Side-chain substitutions in a minibinder against a bacterial ABC transporter ATPase

The target is an ABC transporter ATPase from a Flammeovirgaceae bacterium, possibly a single domain of the protein. Its binding site spans strands, loops and helices, and mixes exposed hydrophobic side chains with charged and polar ones. All structures and binding outcomes here are computed, with no affinity measurements behind them.

Target sequence: MYVQLDKISGNARCWIYTLENVNRNVSEEINKFLTKLCENWMTHGQPVKASYKIYNDSYIILFAEKSISGCSIDDTNRSIREKLNDLSIGIMPNSKIGIFNDEKIVYYDRLSLINKLKEREILNTDKMINTTVQTKDEYDKKWIVEINKSWLVNFIK

Starting binder, 65 residues: MRKFTKEDREALKRIAKAAGMDEDAVLAGAESESEDDSELAFIHLMQAIKDEDSLKELIEILEAN

Predicted structure:
């Protein structure tokens, strides 16, 4: 059951997909697909309150209330991956970390990013997309954070 | 789902212990049939790691599987 994003519970789980090669024309089709996916989402024969956000044409964040079974989300993940593939949109590995450089997002592998932080090529006050958020409340509060407020701070001393 | 060698399972246990996490719970999550549960287990483990050598070893295990 699709609901507006501001109506989703703070405890709703979220899942994040990092996109490649999105253009403006395809975004409308992604919106239609995700709305329909949320409308039709069922677990144990019950409608799931669900919503989504498309952030910067680079991320899909999917939200669902209640405990979704691992099989239900795995089926949903498969459906999203198939649709994106039909649109020639790639999904970046979850290991990639997006860092803002001016208004653009540049992606780094975890170890490469740690080395660049040590070399001060990337500053610990630079902003990152925090794809480790797991709930609507965490998304609302911690989606964009300075690197020094992330788990990466453990490796730059 | 992911199937780990005996060596990788022992490495995951060492990494979990060093991070202050329950070794059996980490391994059970990592070997879950649910891809979502497995990814969540690795995210939680990665966030708990404090030393770079453990992080490098975990990343190598993930890339090999």
């Amino acid at each position: 059951m699709y609901v507006q994003l501001d109506k989703i519970s703070g405890n709703a789980r979220c899942w994040i997909y990092t996109l490649e090669n999105v253009n403006r024309n395809v975004s409308e089709e992604i919106n239609k697909f995700l709305t329909k996916l949320c409308e039709n989402w069922m677990t144990h024969g019950q409608p799931v309150k669900a919503s989504y956000k498309i952030y910067n044409d680079s991320y899909i964040i999917l939200f669902a209330e209640k405990s979704i079974s691992g099989c239900s989300i795995d089926d949903t993940n498969r459906s999203i991956r198939e649709k994106l593939n039909d649109l020639s949109i790639g999904i970046m590995p979850n290991s990639k970390i997006g860092i803002f450089n001016d208004e653009k997002i540049v992606y780094y592998d975890r170890l490469s990013l740690i080395n660049k932080l040590k070399e001060r090529e990337i500053l610990n006050t630079d902003k990152m997309i925090n794809t480790t958020v797991q709930t609507k409340d965490e998304y609302d509060k911690k989606w964009i954070v300075e690197i020094n407020k992330s788990w990466l701070v453990n490796f730059i001393k | 789902m992911r199937k780990f060698t005996k060596e990788d399972r022992e490495a995951l246990k060492r990494i979990a212990k060093a991070a202050g996490m329950d070794e059996d719970a980490v391994l059970a999550g990592a070997e879950s049939e649910s891809e979502d549960d497995s990814e969540l287990a690795f995210i939680h483990l990665m966030q708990a790691i404090k030393d770079e050598d453990s992080l490098k070893e975990l990343i190598e295990i993930l890339e090999a599987n």

The binder engages the target mainly through its third and fourth helices. In helix 3, Asp36 pairs with target Arg13, Leu40 and His44 meet target Gln134, and Met46 and Gln47 lie against target Trp151. In helix 4, Leu55, Lys56 and Ile59 gather around target Leu111. Each candidate is built from and compared with the template, meaning the best design so far. Substitutions always refer to the binder.

E52L comes out ahead in the prediction. Glu52, in helix 4, forms a salt bridge with target Lys118, whereas leucine rests against target Ile114 and Phe155. Covering this hydrophobic surface is probably worth more than an exposed ion pair. The candidate becomes the template.

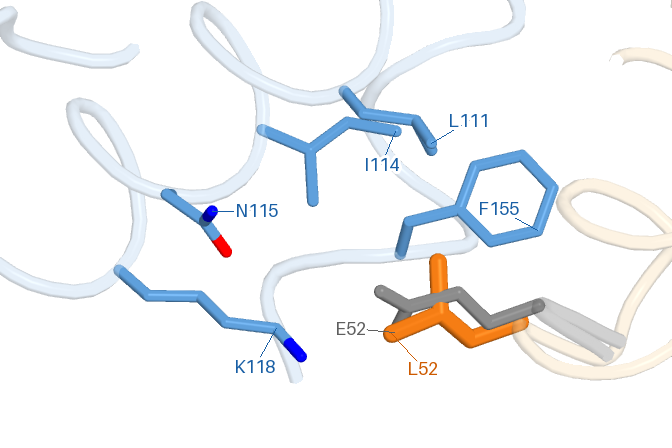
E52L near target Ile114, Lys118 and Phe155, with the old side chain in gray, the new one in orange and target residues in blue. Here and below, any dashes link polar atoms that lie close in one sampled model; some don't hold up in repeat predictions, and the text doesn't count them.

D36K is predicted to diminish binding. Asp36 gives up its salt bridge to target Arg13 and its hydrogen bond to Trp15. Lysine lies along target Trp15, Tyr17 and Ile73 and hydrogen-bonds to the Ile16 backbone, while binder Glu35 gains a salt bridge to target Arg81. On this template, the gains apparently do not repay the loss, and Asp36 stays.

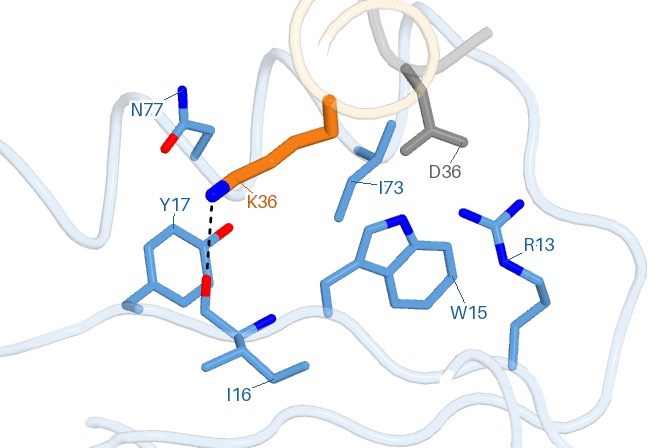
D36K with target Arg13, Trp15, Ile16, Tyr17 and Ile73.

With Q47N, predicted affinity falls sharply. The shorter amide in helix 3 exchanges a hydrogen bond to target Thr132 for bonds to Arg110 and Trp151. However, binder Met46 loses contact with Trp151, and binder Ile49 and Leu52 both leave target Phe155. The lost packing may outweigh the new bonds here, and the substitution is not kept.

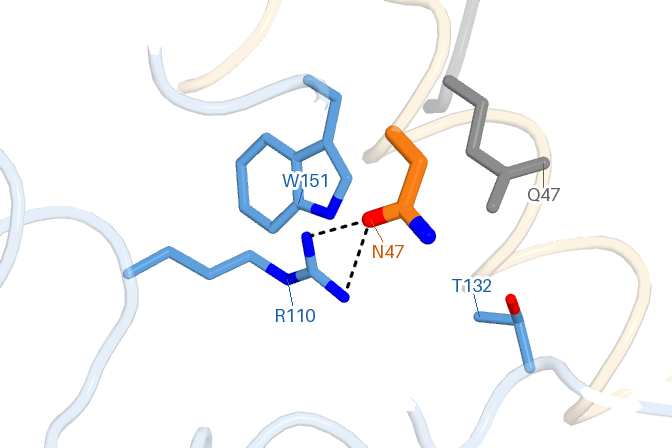
Q47N with target Arg110, Thr132 and Trp151.

D51L comes out far behind in the prediction. Asp51, in the loop between helices 3 and 4, only grazes target Phe155, and the leucine variant cannot be placed reliably on the target. So slight a contact does not explain the drop, though aspartate may help to shape the loop or cap helix 4. It is retained.

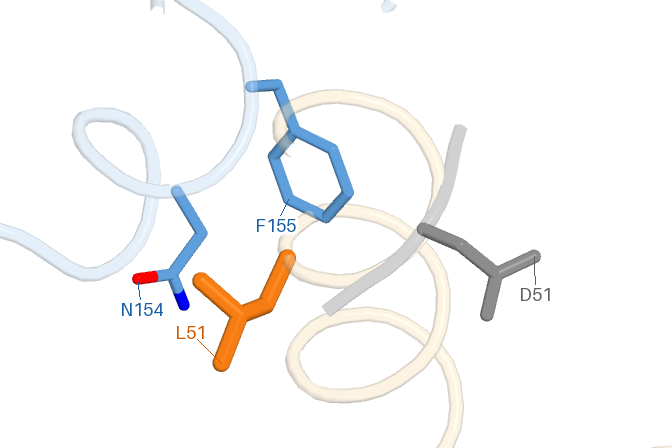
D51L laid onto the earlier design's pose, near target Asn154 and Phe155.

E39Q leaves predicted affinity essentially unchanged. Glu39, in helix 3, hydrogen-bonds to target Asn94, while glutamine finds no lasting partner and binder His44 gains contact with target Gln134. The bond seems dispensable in this setting, but the template keeps Glu39.

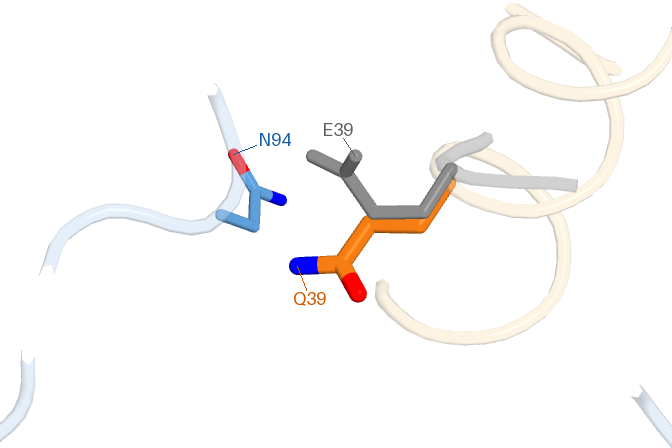
E39Q beside target Asn94.

L40K comes out level in the prediction. Both side chains lean on target Gln134, presumably because the hydrocarbon stem of lysine can stand in for leucine. Added contacts elsewhere, including binder Ser34 against target Gly70, bring no net benefit, and Leu40 remains.

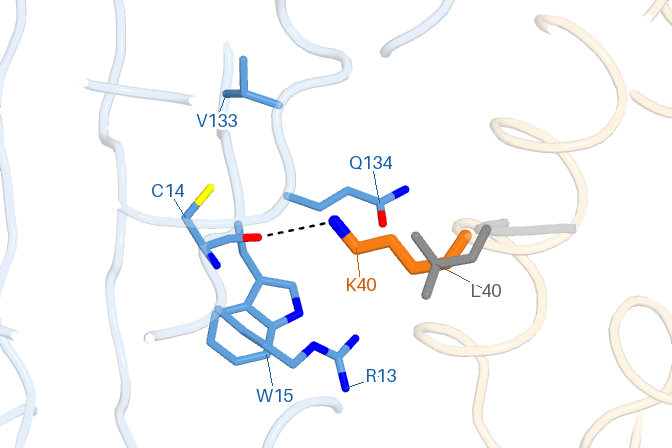
L40K near target Arg13, Trp15 and Gln134.

D36I+I59M is expected to reduce affinity greatly. Isoleucine at 36 touches target Trp15, Ile73 and Asn77 but cannot make the polar bonds of aspartate. In helix 4, Ile59 sits against target Arg110 and Leu111, whereas methionine only brushes Ser95 and Arg110. Binder Leu40 and Leu55 also lose contacts. Either substitution could be responsible, and neither is kept.

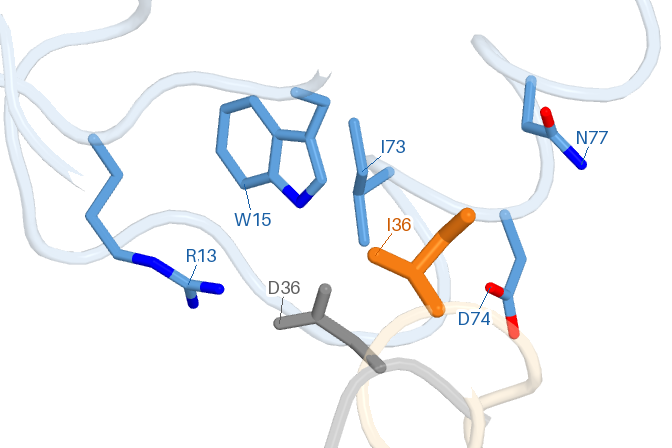
D36I with target Arg13, Trp15, Ile73 and Asn77.

For D36W+L55M, predicted affinity drops steeply. Tryptophan meets target Trp15 and Tyr17 at the cost of the Arg13 salt bridge, and methionine in helix 4 touches the same target Trp151 and Phe155 as Leu55. Binder Gln47 loses its bond to target Thr132, and Leu52 leaves Phe155. The added bulk may unsettle the fit, but the two effects cannot be separated. The template stands.

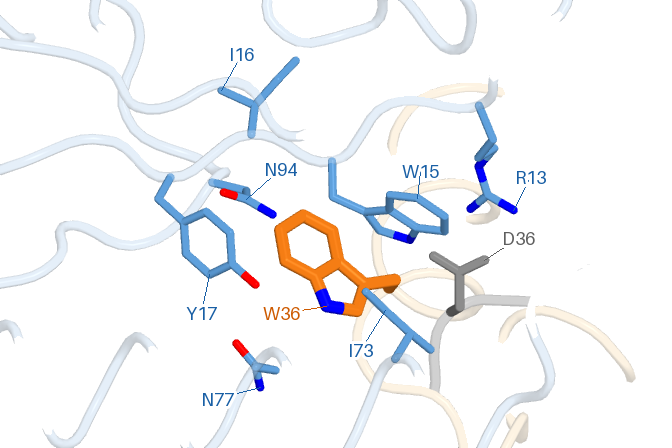
D36W with target Arg13, Trp15 and Tyr17.

M46Q+L52I is predicted to diminish binding severely, and no dependable bound arrangement emerges. In the template, Met46 lies against target Arg110 and Trp151, and Leu52 against Ile114 and Phe155. Glutamine makes the first position polar, while isoleucine branches closer to the backbone at the second. Either could spoil the packing, and both are dropped.

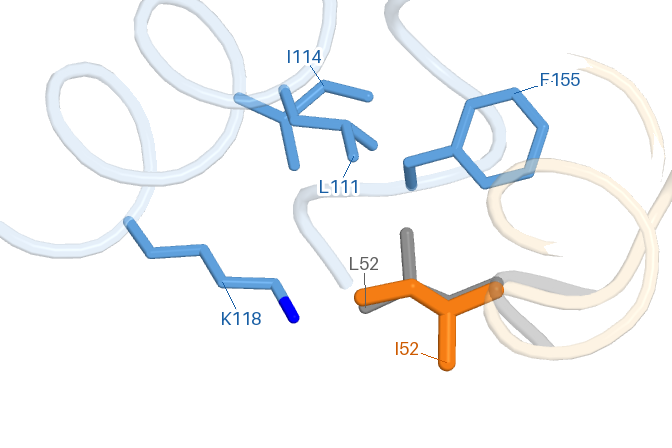
L52I laid onto the earlier design's pose, near target Ile114 and Phe155.

K50Q+L55M also falls far behind in the prediction. Loop residue 50 skims target Asn154 and Phe155 with either side chain, and Met55 keeps the partners of leucine. The one loss, binder Met46 against target Trp151, explains little. L55M has now appeared in two poor pairs, which casts suspicion on it without isolating its effect. Neither substitution is adopted.

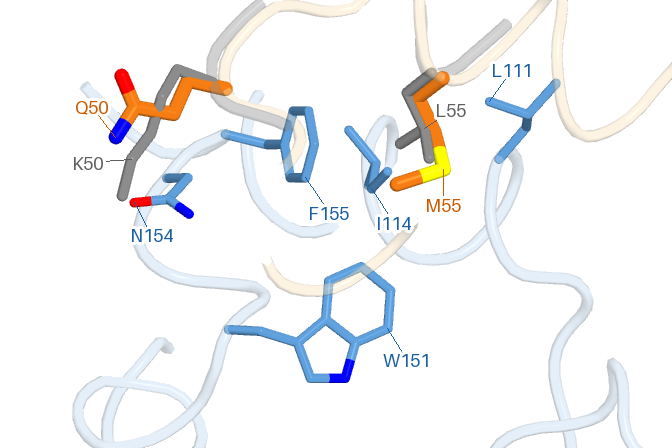
K50Q+L55M near target Trp151, Asn154 and Phe155.

K56S is expected to reduce affinity substantially. Lys56, in helix 4, lies against target Leu111, which serine can scarcely reach. The long stem of lysine probably serves as a hydrophobic cover, and serine is also less favorable in a helix. Lys56 is kept.

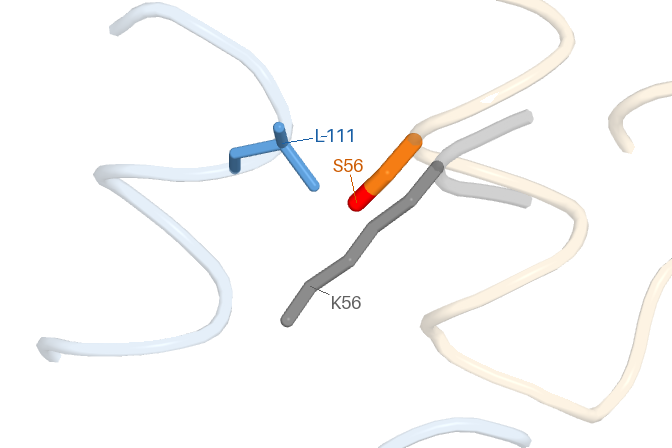
K56S beside target Leu111.

D36K+Q47N is predicted to boost binding, although each substitution alone was unfavorable on this same template. Lys36 again lies along target Trp15 and Tyr17 and bonds to the Ile16 backbone, and Asn47 again bonds to target Arg110 and Trp151. This time binder Asp37 takes over the salt bridge to target Arg13, and Glu39 gains contacts with target Asn94, including its backbone. Binder Met46 and Ile49 still lose their aromatic contacts, but Leu52 stays on target Phe155, and binder Glu35 is no longer close to the like-charged target Asp74. Together the substitutions may let helix 3 settle in a way that neither permits alone. Both enter the template.

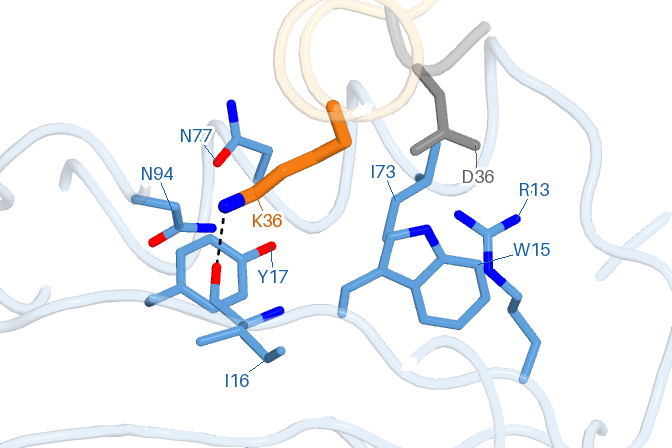
D36K with target Arg13, Trp15, Ile16 and Tyr17.

K50L makes no appreciable difference to predicted binding. Lysine and leucine both rest against target Asn154, suggesting that this loop contact does not depend on charge. The template retains Lys50.

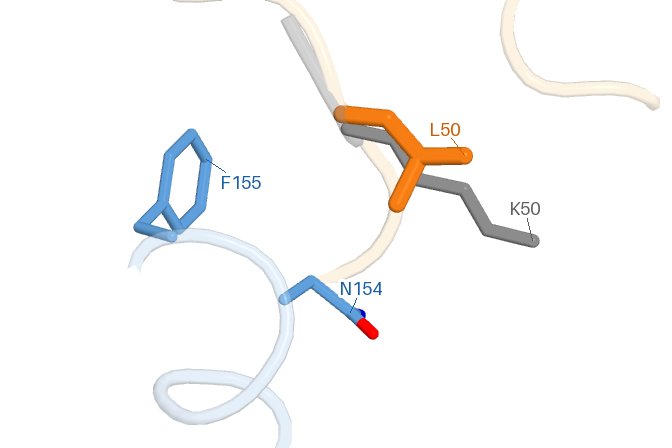
K50L near target Asn154 and Phe155.

S54L is expected to enhance affinity. Neither side chain at this helix 4 position makes a steady contact with the target. Binder Leu55 even loses target Phe155, and Glu35 returns near target Asp74, so the contacts do not account for the gain. Leucine may stabilize the binder's own helix. The substitution is carried forward.

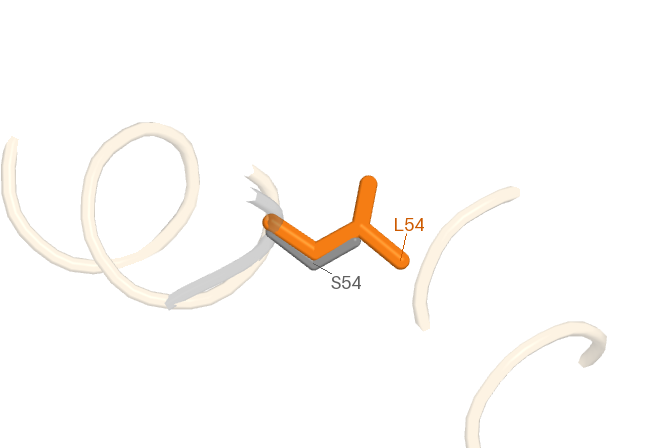
S54L, with no target residue close enough to be drawn.

With A25E, predicted affinity holds steady. Position 25 is in helix 2, where neither alanine nor glutamate engages the target, so the added charge probably has little to act on. Ala25 stays.

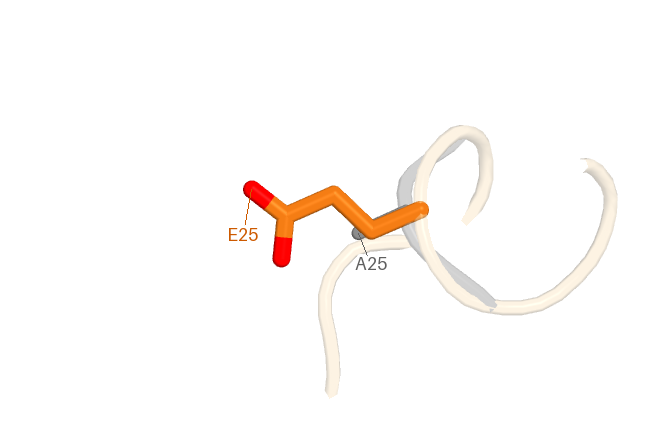
A25E, with no target residue near enough to be shown.

N47Q+K56F comes out far behind in the prediction, with no reliable model of the complex. Restoring glutamine removes the asparagine that bonds to target Arg110 and Trp151, recreating the unfavorable pairing of Lys36 with Gln47. Phenylalanine puts a rigid ring where flexible Lys56 meets target Leu111. Their separate contributions are unknown, and both are discarded.

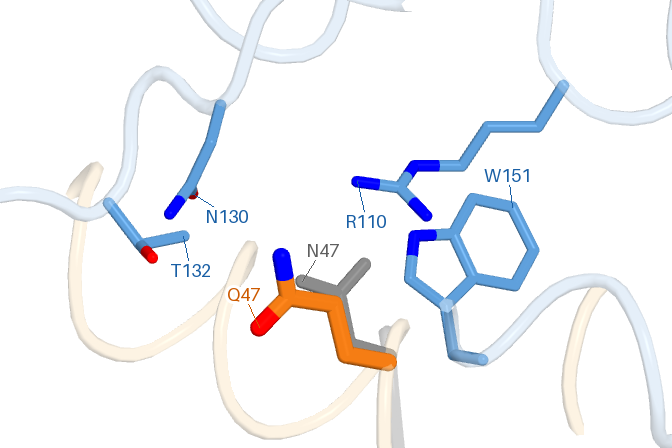
N47Q laid onto the earlier design's pose, near target Arg110, Thr132 and Trp151.

Predicted affinity falls markedly with I59F. Phenylalanine keeps the contact of Ile59 with target Leu111 and adds one with Arg110, so lost contacts are not the explanation. The ring may fit this space less well than a compact branched side chain. Ile59 remains.

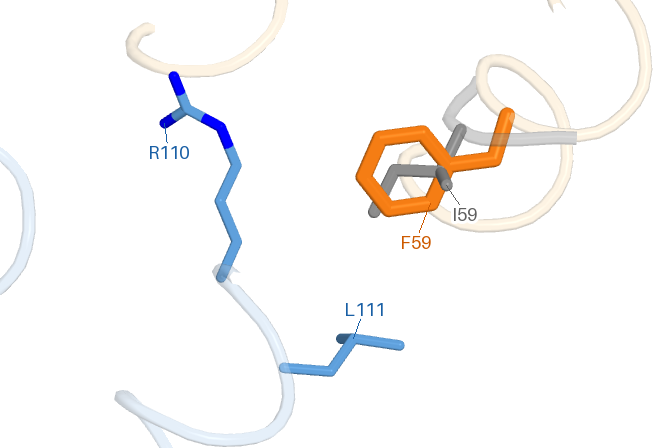
I59F with target Arg110 and Leu111.

L40E is predicted to diminish binding strongly. Glutamate forms a salt bridge with target Arg13 but abandons the packing of leucine against Thr132 and Gln134, and binder Lys36 loses target Asn77. Since lysine preserved the Gln134 contact and was tolerated on an earlier template, this position appears to value packing over an ion pair. Leu40 is retained.

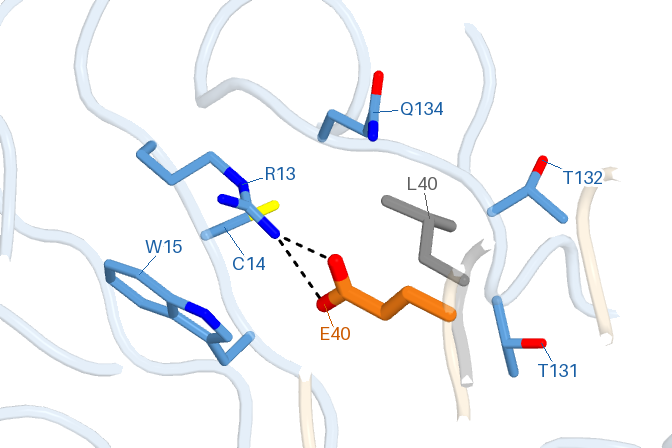
L40E with target Arg13, Thr132 and Gln134.

N47S is expected to reduce affinity by a wide margin. Serine keeps the hydrogen bond to target Arg110 and still touches Trp151, but no longer bonds to it. Binder Leu40 loses target Thr132, and new contacts from His44 and Leu55 do not compensate. With Lys36 present, asparagine seems to have the length needed to bond to both partners, and it stays.

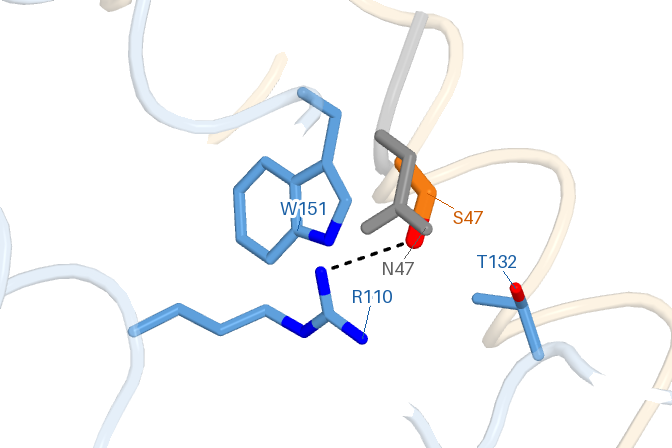
N47S with target Arg110, Thr132 and Trp151.

The best design overall carries D36K+Q47N+E52L+S54L. It comes out far ahead of the starting binder in the prediction, and its interface is modelled with confidence.

Final sequence: MRKFTKEDREALKRIAKAAGMDEDAVLAGAESESEKDSELAFIHLMNAIKDLDLLKELIEILEAN

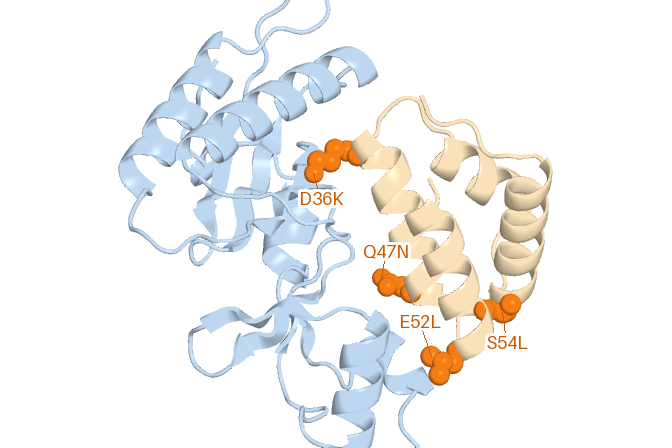
The final complex, with the target in pale blue, the binder in pale orange and the side chains that differ from the start as orange spheres.

Against this target, the predictions favor a helix 3 that combines polar bonds with packing. Lys36 lies along target Trp15 and Tyr17, Asp37 pairs with target Arg13, and Asn47 bonds to target Arg110 and Trp151. Lys36 and Asn47 are favored together, since either alone lowers predicted affinity. Position 40 suits a side chain whose hydrocarbon portion can rest against target Gln134. In helix 4, the predictions favor leucine at 52 against target Phe155, with Leu55, the long stem of Lys56 and the compact Ile59 around target Leu111. Leu54 and Asp51 are also preferred, perhaps for the binder's own structure, while positions 25, 39 and 50 tolerate the replacements tried.

The predictions argue against glutamate at 40, serine at 47 or 56, leucine at 51 and phenylalanine at 59. Isoleucine or tryptophan at 36, glutamine at 46, isoleucine at 52, methionine at 55 or 59 and phenylalanine at 56 appear only in poorly performing pairs, so the evidence against each is less direct.